Scientist: What makes this site a hard one to bind?

Colleague: It mixes two kinds of surface. Methionine, leucine and isoleucine side chains offer greasy patches, but lysines, an arginine and glutamates crowd around them. A binder has to cover the grease without burying a charge that has no partner. The target is UPF0235 protein DRN01_01030 from Thermoplasmata, and the binder is a nanobody. Every structure and every ranking we discuss is computed; plausible as the binding effects look, none has been measured.

Scientist: Here are the two starting chains, each numbered sequentially from its first residue.

Target: MTNVDDSIGESMEGVTLKIHVSTNSKKNLFPAGYDEWRKSIEIHVTQPPQDNKANKEIIQIISNFFNTKTENVKIISGKSSREKRIMVLSMSKKEVIDKLRGAFDELQ
Starting nanobody: QVQLVESGGGLVQAGGSLRLSCAASGSTGDIVFMGWYRQAPGKQREVVATSFDDGFLLYADSVKGRFTISRDNDKNTVDLQMNNLKPEDTADYYCRALFPRGGGGLDDYWGQGTQVTVSS

Predicted structure:
């Protein structure tokens, strides 16, 4: 049913998100969908993957979505991979799920 | 196998200082973050301070201005300088280290803990 929970982990520092990145997209979009097979939240970024450009854009997109500072958004795994794990500091799992569900509803 | 070894705990009077140290041995990769956590009797474990690999430092509000975390990436050590200690800082203090794994995974290691007791 609500499979987004499978992409979200709890930590004492905040919440972790499993994401799958598409670079060189027409526009930035987060969430851009949910991959049931990878159990990952999709994100589209306009920047190319090279020179850490996509990673910087990912941090800005996610921080804006959660209305938090960029320093509170960390790539904790997969810095060189399209499959990444992101930590968002100082948020609860409930807050994160509620915002993501709201955003997924708007994609329909 | 990674092992975390804490040291520096003990008994100290209020207003005093202690320095905790943690060393990660057996590591073959880069550490995402290292940090200090504590658990007082009857309470849940809480974050005290965390040092991230990008240099960002996170502190619990209750320790800001009194505690300083420092990290040596070459030695894979993290220290916690605790100044102006208060009885409410009494707890078991635990070191934690988080390593990246392929495929977006993470390996999470905890030390055995070191006791800090602050007498009034």
């Amino acid at each position: 049913m609500t499979n987004v929970d499978d992409s979200i982990g709890e930590s004492m520092e905040g919440v972790t998100l499993k994401i799958h990145v598409s670079t060189n997209s027409k526009k930035n979009l987060f969430p851009a969908g949910y991959d049931e097979w990878r159990k990952s939240i999709e994100i589209h970024v306009t920047q190319p993957p090279q020179d850490n450009k996509a990673n910087k854009e990912i941090i800005q997109i996610i921080s804006n979505f959660f209305n938090t500072k960029t320093e509170n958004v960390k790539i904790i795994s997969g810095k060189s991979s399209r499959e990444k794990r992101i930590m968002v500091l100082s948020m609860s799992k409930k807050e994160v799920i509620d915002k993501l569900r709201g955003a997924f509803d708007e994609l329909q | 196998q990674v092992q975390l070894v804490e040291s520096g705990g003990g008994l100290v009077q209020a207003g005093g200082s202690l320095r905790l140290s943690c060393a990660a041995s057996g590591s073959t990769g880069d550490i995402v973050f290292m940090g200090w956590y504590r658990q007082a009797p009857g309470k849940q474990r809480e974050v005290v301070a965390t040092s991230f690999d990008d240099g960002f430092l996170l502190y619990a509000d209750s320790v800001k201005g009194r505690f300083t975390i420092s990290r040596d990436n070459d030695k894979n050590t993290v220290d916690l300088q605790m100044n102006n200690l208060k009885p409410e800082d009494t707890a078991d203090y635990y070191c934690r280290a988080l390593f990246p794994r392929g495929g977006g995974g993470l390996d999470d290691y905890w030390g055995q803990g070191t006791q800090v007791t602050v007498s009034s």

Colleague: In the starting model, the binder's Phe52 and Phe56 in CDR2 cover target Lys74 and Leu89, with Phe52 also on Met87. Binder Asp53 and Asp54 form salt bridges with target Lys79 and Lys74, and binder Arg96 in CDR3 pairs with target Glu13. CDR3 also lays Leu106 on Ile76, Ser77 and Arg85.

Scientist: Take a variant with Val32 to Tyr in CDR1, plus Phe56 to Val and Leu58 to Val in CDR2. How does it fare?

Colleague: It underperforms the start by a wide margin in silico, so the start remains the best design so far. Val32 had rested on target Ile76, Phe56 on Glu71, Lys74 and Leu89, and Leu58 on Glu13. The variant's placement is too uncertain to read any new contacts. Both valines are smaller than what they replace, which may cost coverage, but the three mutations can't be separated.

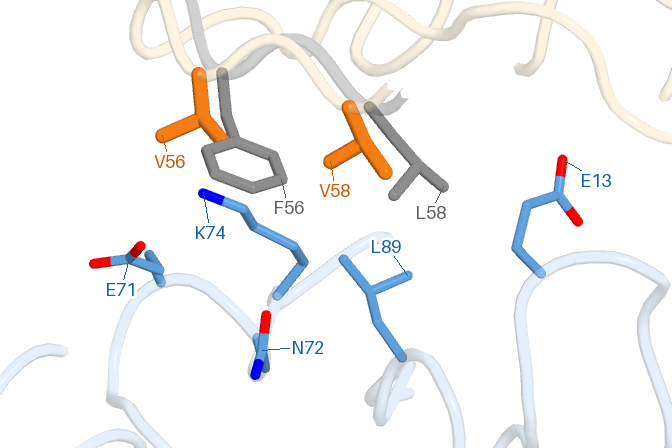
Phe56 to Val and Leu58 to Val, old side chains gray and new ones orange, near target Glu13, Glu71, Asn72, Lys74 and Leu89 in blue. Here and below, any dashes link polar atoms that lie close in one sampled model; the discussion ignores those that don't recur across predictions.

Scientist: Next, a single mutation in CDR3: Leu106 to Tyr.

Colleague: The calculation strongly favors it, and Tyr106 is carried forward. Leu106 touched target Ile76, Ser77 and Arg85; Tyr106 keeps Ile76 and Arg85. Nearby, binder Pro100 now rests on Ser77, and the backbone of Gly103 hydrogen-bonds to Lys18. A likely reason is that a flat aromatic ring suits both a greasy isoleucine and a cationic arginine.

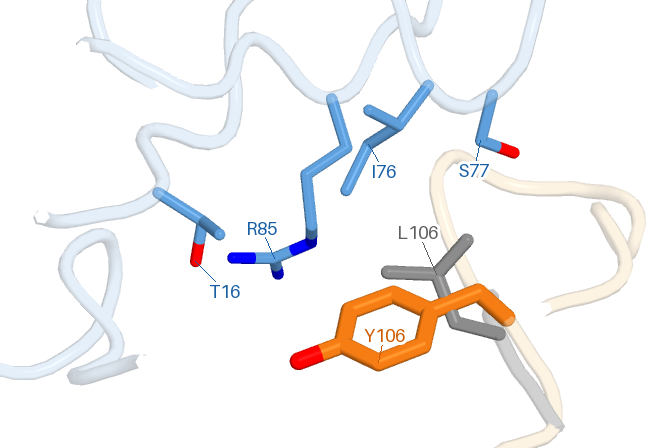
Leu106 to Tyr, with target Thr16, Ile76, Ser77 and Arg85.

Scientist: And Asp53 to Trp in CDR2, again alone?

Colleague: That one underperforms in silico, so Asp53 stays. The aspartate's salt bridge with target Lys79 gives way to tryptophan packing against Lys74 and Lys79. Binder Asp54 also loses its packing on Lys74, and Gly103 its hydrogen bond to Lys18. Presumably surface contact doesn't repay the lost charge pairing.

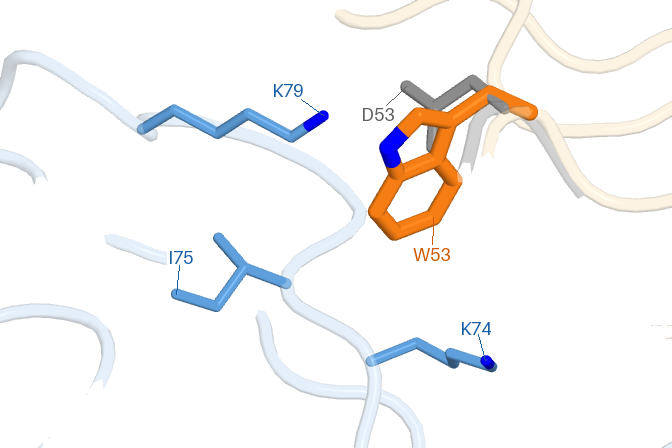
Asp53 to Trp, with target Lys74, Ile75 and Lys79.

Scientist: Now three together: Phe52 to Gln in CDR2, with Arg101 to Val and Gly104 to Phe in CDR3.

Colleague: Strongly disfavored by the calculation; none is kept. Phe52 had covered target Lys74, Met87 and Leu89, while the backbones of Arg101 and Gly104 hydrogen-bonded to Ser77 and Arg85. The model can't settle where the variant sits, so its replacement contacts are unknown. Polar glutamine is probably a poor match for Met87 and Leu89, though the blame can't be assigned.

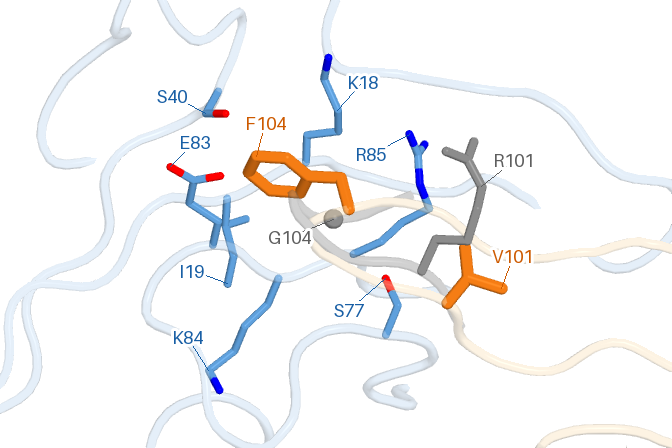
Arg101 to Val and Gly104 to Phe, with target Lys18, Ile19, Ser40, Ser77, Glu83, Lys84 and Arg85.

Scientist: What about Val32 to Ala in CDR1, with Leu98 to Ile and Gly105 to Tyr in CDR3?

Colleague: This variant outperforms the best design so far in silico, and all three mutations carry forward. Ala32 still rests on target Ile76. Residue 98 goes from a glancing touch on Ile76 to nothing steady. Tyr105 adds packing on Lys18 and keeps the backbone hydrogen bond to Ser77 that Gly105 made. Binder Phe33 now reaches Ile76, while Gly103 loses its bond to Lys18. The contacts don't show which mutation earns the gain.

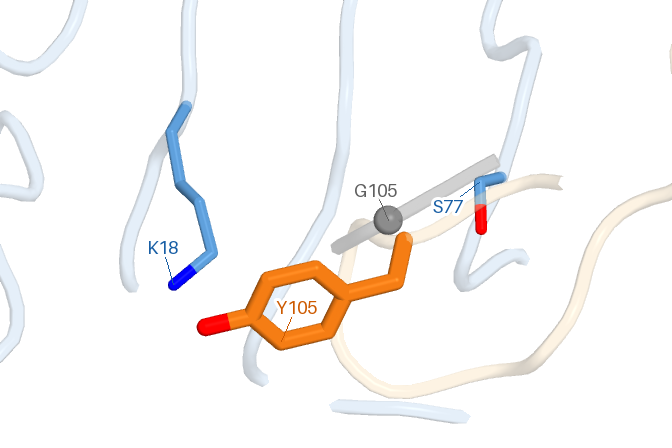
Gly105 to Tyr, with target Lys18 and Ser77.

Scientist: Then Phe33 to Leu in CDR1 and Arg101 to Ala in CDR3?

Colleague: The pair is favored by the calculation, and both changes join the best design so far. Phe33 had touched target Glu13, Ile76 and Met87; Leu33 keeps only Met87. Arg101 had merely grazed Ser77, whereas Ala101 offers it a backbone hydrogen bond. Elsewhere, binder Arg45 settles on Met12, and Thr50 both packs on and hydrogen-bonds to Glu13. Those additions may offset what Phe33 gave up, but the two mutations were only modelled together.

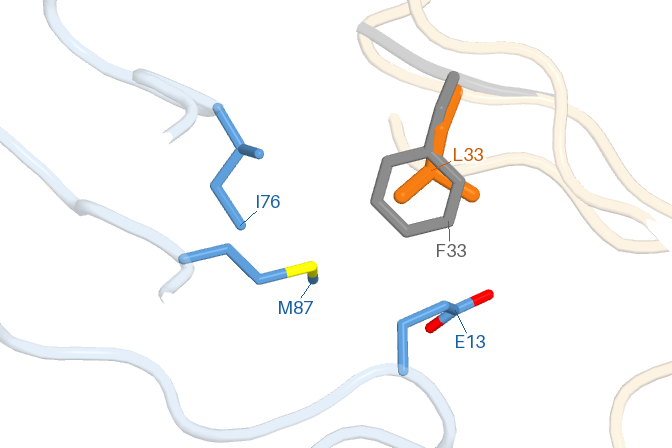
Phe33 to Leu, with target Glu13, Ile76 and Met87.

Scientist: Consider Ala32 to Tyr, Ala101 to Lys and Gly104 to Trp. That puts two large aromatics at the interface.

Colleague: It underperforms in silico, and the best design so far stands, despite many new contacts. Tyr32 spreads over target Lys74, Ile75 and Ile76. Trp104 covers Lys18, Arg38, Ser40, Glu83 and Lys84, its side chain hydrogen-bonds to the backbone of Ile19, and its own backbone still bonds to Arg85. Gly102 and Gly103 gain backbone bonds to Ser77, and Gly103 another to Gly78. But Lys101 barely reaches Ser77, Leu33 and Phe52 let go of Met87, and Asp54 no longer packs on Lys74. Perhaps the added bulk disturbs contacts that matter more.

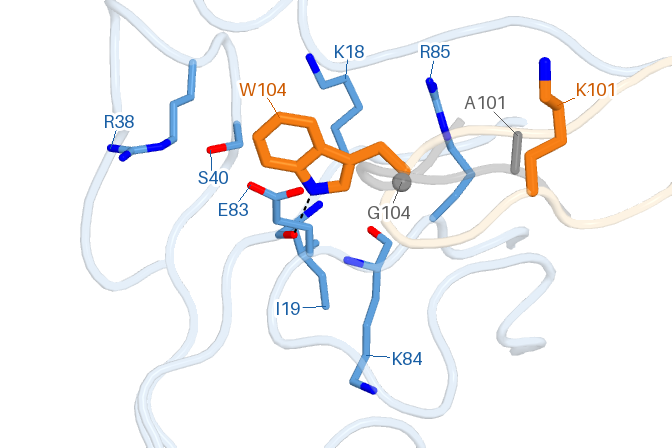
Ala101 to Lys and Gly104 to Trp, with target Lys18, Ile19, Arg38, Ser40, Glu83, Lys84 and Arg85.

Scientist: If Tyr105 goes back to Gly, what happens?

Colleague: The calculation puts it level with the best design so far, which keeps Tyr105. Gly105 gives up the packing on target Lys18 but holds the backbone hydrogen bond to Ser77. Binder Arg96 loses a hydrogen bond to Ser11. The tyrosine side chain therefore seems to add little.

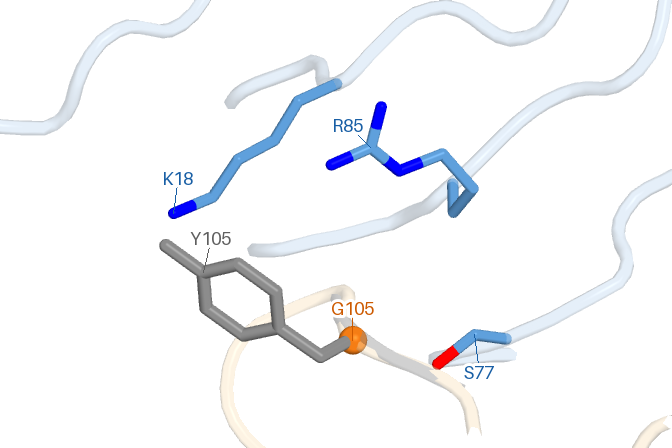
Tyr105 to Gly, with target Lys18, Ser77 and Arg85.

Scientist: How about Ala32 to Val, Phe52 to Trp and Pro100 to Val?

Colleague: It falls far behind in silico, and nothing is kept. Oddly, Val32 still sits on target Ile76, and Trp52 touches the same Lys74, Met87 and Leu89 as Phe52 did. Val100, though, swaps proline's packing on Ser77 for a faint touch on Ile76. Leu33 loses Met87 and Thr50 loses Glu13, while Gly104 gains a backbone bond to Ser77. These shifts don't fully explain so large a drop.

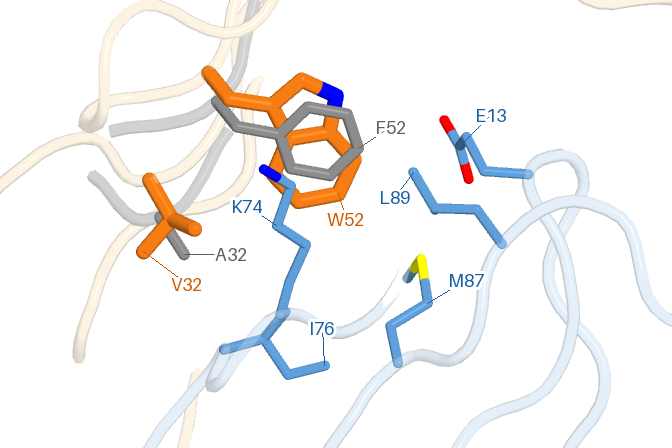
Ala32 to Val and Phe52 to Trp, with target Glu13, Lys74, Ile76, Met87 and Leu89.

Scientist: Another triple: Asp54 to Trp and Phe56 to Ile in CDR2, Arg96 to Tyr in CDR3.

Colleague: Heavily disfavored by the calculation, so all three original residues remain. Asp54 had a salt bridge with target Lys74, and Arg96 had one with Glu13 plus a hydrogen bond to Ser11. Phe56 lay on Glu71, Lys74 and Leu89. No dependable placement emerges for the variant. Losing two charge pairs at once is a reasonable suspect.

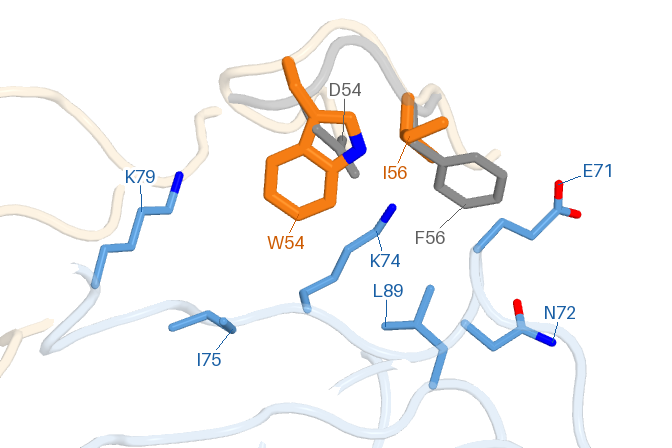
Asp54 to Trp and Phe56 to Ile, laid onto the earlier design's pose, with target Glu71, Asn72, Lys74, Ile75, Lys79 and Leu89.

Scientist: Does Tyr106 need its hydroxyl? Take Tyr106 to Phe alone.

Colleague: Apparently not: the variant matches the best design so far in silico, without displacing it. Phe106 rests on the same target Ile76 and Arg85, although Arg96 again loses Ser11. The ring itself seems to do the work.

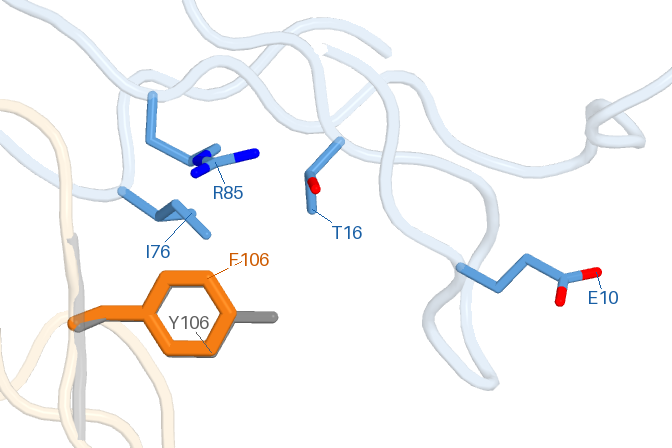
Tyr106 to Phe, with target Glu10, Thr16, Ile76 and Arg85.

Scientist: Leu58 to Lys, Gly103 to Tyr and Tyr106 to Glu, then?

Colleague: Far worse in silico; the best design so far is unchanged. Leu58 had packed on target Glu13, but Lys58 only brushes Leu89 and Ser90. Tyr103 loses the backbone bond to Lys18, and Glu106 holds nothing steadily, giving up Ile76 and Arg85. Thr50 also lets go of Glu13, and Arg96 of Ser11. Glutamate lacks the ring that covered Ile76, which may be part of the problem.

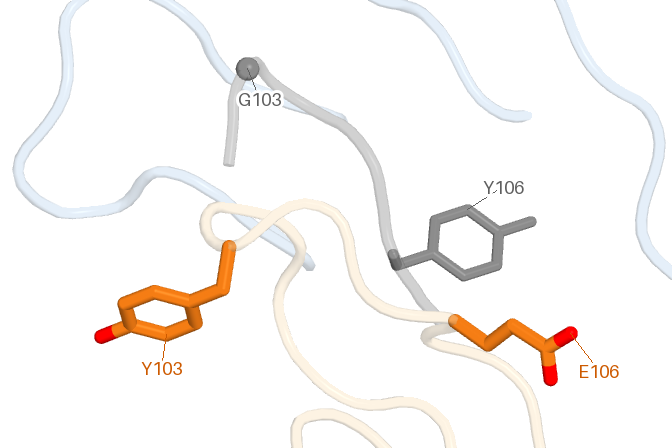
Tyr106 to Glu and Gly103 to Tyr, the old binder laid onto the new pose, with no target residue close enough to draw.

Scientist: Try Phe56 to Gly together with Tyr106 to Phe.

Colleague: The calculation sees no real difference, and the best design so far stays. Gly56 barely meets target Lys74 and abandons Glu71 and Leu89. Phe106 keeps Ile76 and Arg85, and Arg96 loses Ser11. Since Tyr106 to Phe alone is also neutral, the Phe56 side chain appears to contribute little, for all its contacts.

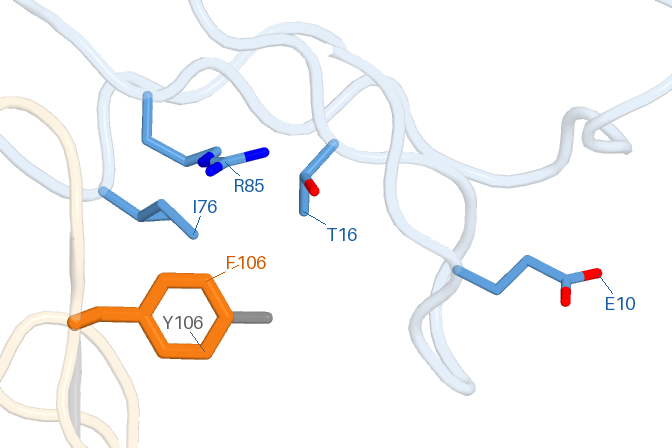
Tyr106 to Phe, with target Glu10, Thr16, Ile76 and Arg85.

Scientist: And Asp54 to Lys, Phe56 to Asp and Tyr106 to Ala?

Colleague: This underperforms by a wide margin in silico, and none is adopted. Asp56 does form a salt bridge with target Lys74, replacing the one from Asp54. Lys54, however, only grazes Lys79, and Ala106 barely meets Ser77 and Arg85. A lysine placed among target lysines probably meets repulsion, but the loss of the ring at 106 is mixed in.

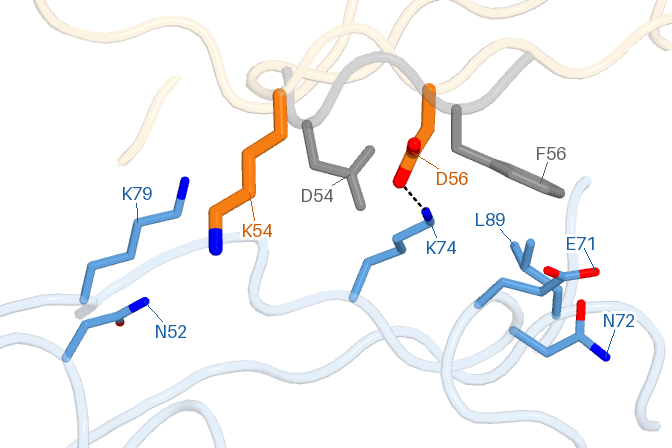
Asp54 to Lys and Phe56 to Asp, with target Asn52, Glu71, Asn72, Lys74, Lys79 and Leu89.

Scientist: Phe52 to Glu with Gly103 to Asn: could the acid find Lys74?

Colleague: The pair is strongly disfavored by the calculation, so Phe52 and Gly103 stay. Phe52 covers target Lys74, Met87 and Leu89, and Gly103's backbone bonds to Lys18. The modelled position is too unsure to say whether Glu52 meets Lys74. A charge beside Met87 and Leu89 is likely unwelcome.

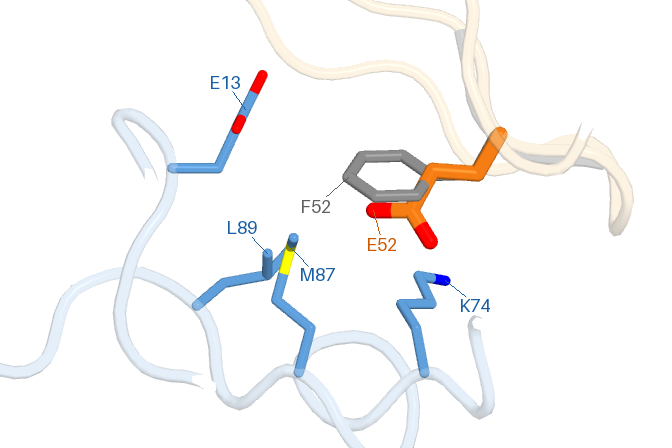
Phe52 to Glu, laid onto the earlier design's pose, with target Glu13, Lys74, Met87 and Leu89.

Scientist: Next, Leu58 to Lys, Pro100 to Asn and Tyr106 to Lys.

Colleague: Again a large drop in silico, with nothing carried forward. Asn100 looks good by itself: it packs on target Ser77 and Lys79, and its side chain hydrogen-bonds to the backbone of Gly78 and Lys79. Binder Asp107 also gains a salt bridge with Arg85. But Lys58 only skims Glu13, Leu89 and Ser90, Lys106 has no lasting contact, and both Val47 and Thr50 lose Glu13. Lysine at 106 probably suffers from facing Arg85, a like charge.

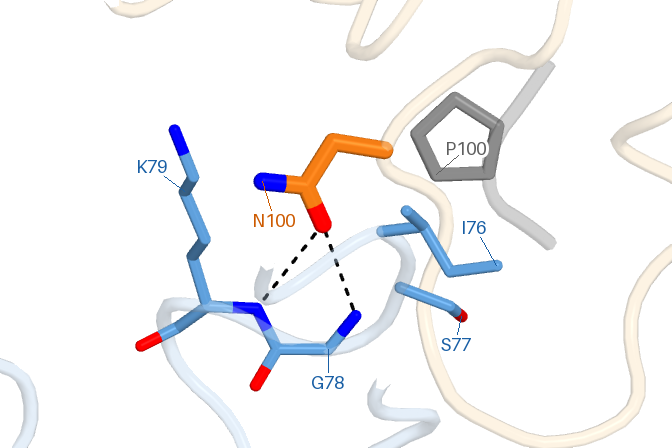
Pro100 to Asn, with target Ile76, Ser77, Gly78 and Lys79.

Scientist: Asp53 to Tyr, Asp54 to Met and Gly104 to Ser?

Colleague: The variant trails far behind in silico, and the best design so far holds. Asp53 and Asp54 pair with target Lys79 and Lys74, and Gly104's backbone bonds to Arg85. No trustworthy arrangement comes out for the replacements. Removing both acids leaves two lysines without their partners, a plausible cause, though Ser104 may share it.

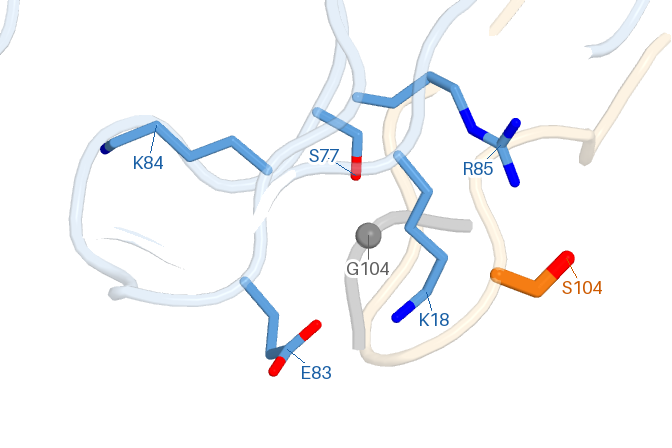
Gly104 to Ser, laid onto the earlier design's pose, with target Lys18, Ser77, Glu83, Lys84 and Arg85.

Scientist: So which design comes out on top?

Colleague: The one carrying Val32 to Ala, Phe33 to Leu, Leu98 to Ile, Arg101 to Ala, Gly105 to Tyr and Leu106 to Tyr. It outperforms the start by a wide margin in silico.

Final nanobody: QVQLVESGGGLVQAGGSLRLSCAASGSTGDIALMGWYRQAPGKQREVVATSFDDGFLLYADSVKGRFTISRDNDKNTVDLQMNNLKPEDTADYYCRAIFPAGGGYYDDYWGQGTQVTVSS

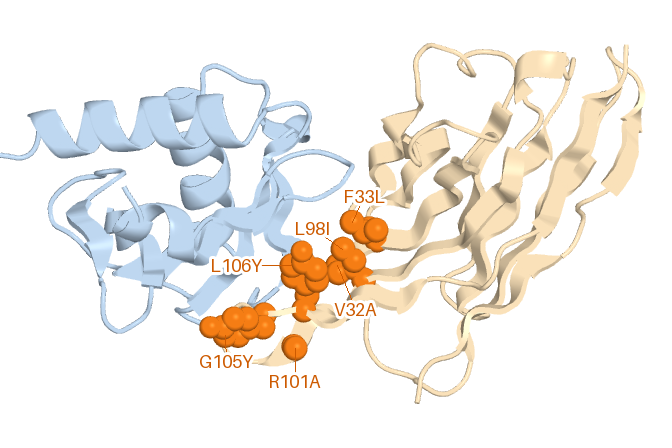
The whole final complex, target pale blue and binder pale orange, with the side chains that differ from the start as orange spheres.

Scientist: What does this target want from a binder, then?

Colleague: The predictions favor an aromatic ring at 106, over target Ile76 and Arg85. That is the clearest lesson: Tyr clearly beats Leu, Phe equals Tyr, and Ala, Glu and Lys appear only in variants that fall far behind. They also favor an acid at 53 for Lys79, since Trp alone is worse there. Asp54 for Lys74 and Arg96 for Glu13 follow the same logic, but were only changed alongside other residues.

Scientist: And the greasy part?

Colleague: Keep Phe52 over Met87 and Leu89, and Leu58 by Glu13. Gln, Glu and Trp at 52, and Val and Lys at 58, all sit in strongly disfavored combinations, so that advice is sensible rather than proven. Small Ala32 is enough on Ile76. Leu33 and Ala101 came in together, so their credit is shared.

Scientist: Where is there freedom, and what should be avoided?

Colleague: Position 105 tolerates Gly or Tyr, and 56 seems to tolerate Gly. Glycines 103 and 104 are best left alone, as their backbones bond to Lys18 and Arg85 and every variant that changed them lost ground, always with other mutations present. Avoid lysines facing the target's own basic residues, and avoid trading a salt bridge for bulk. Above all, don't just count contacts: the variant with Trp104 gains many and still ranks lower.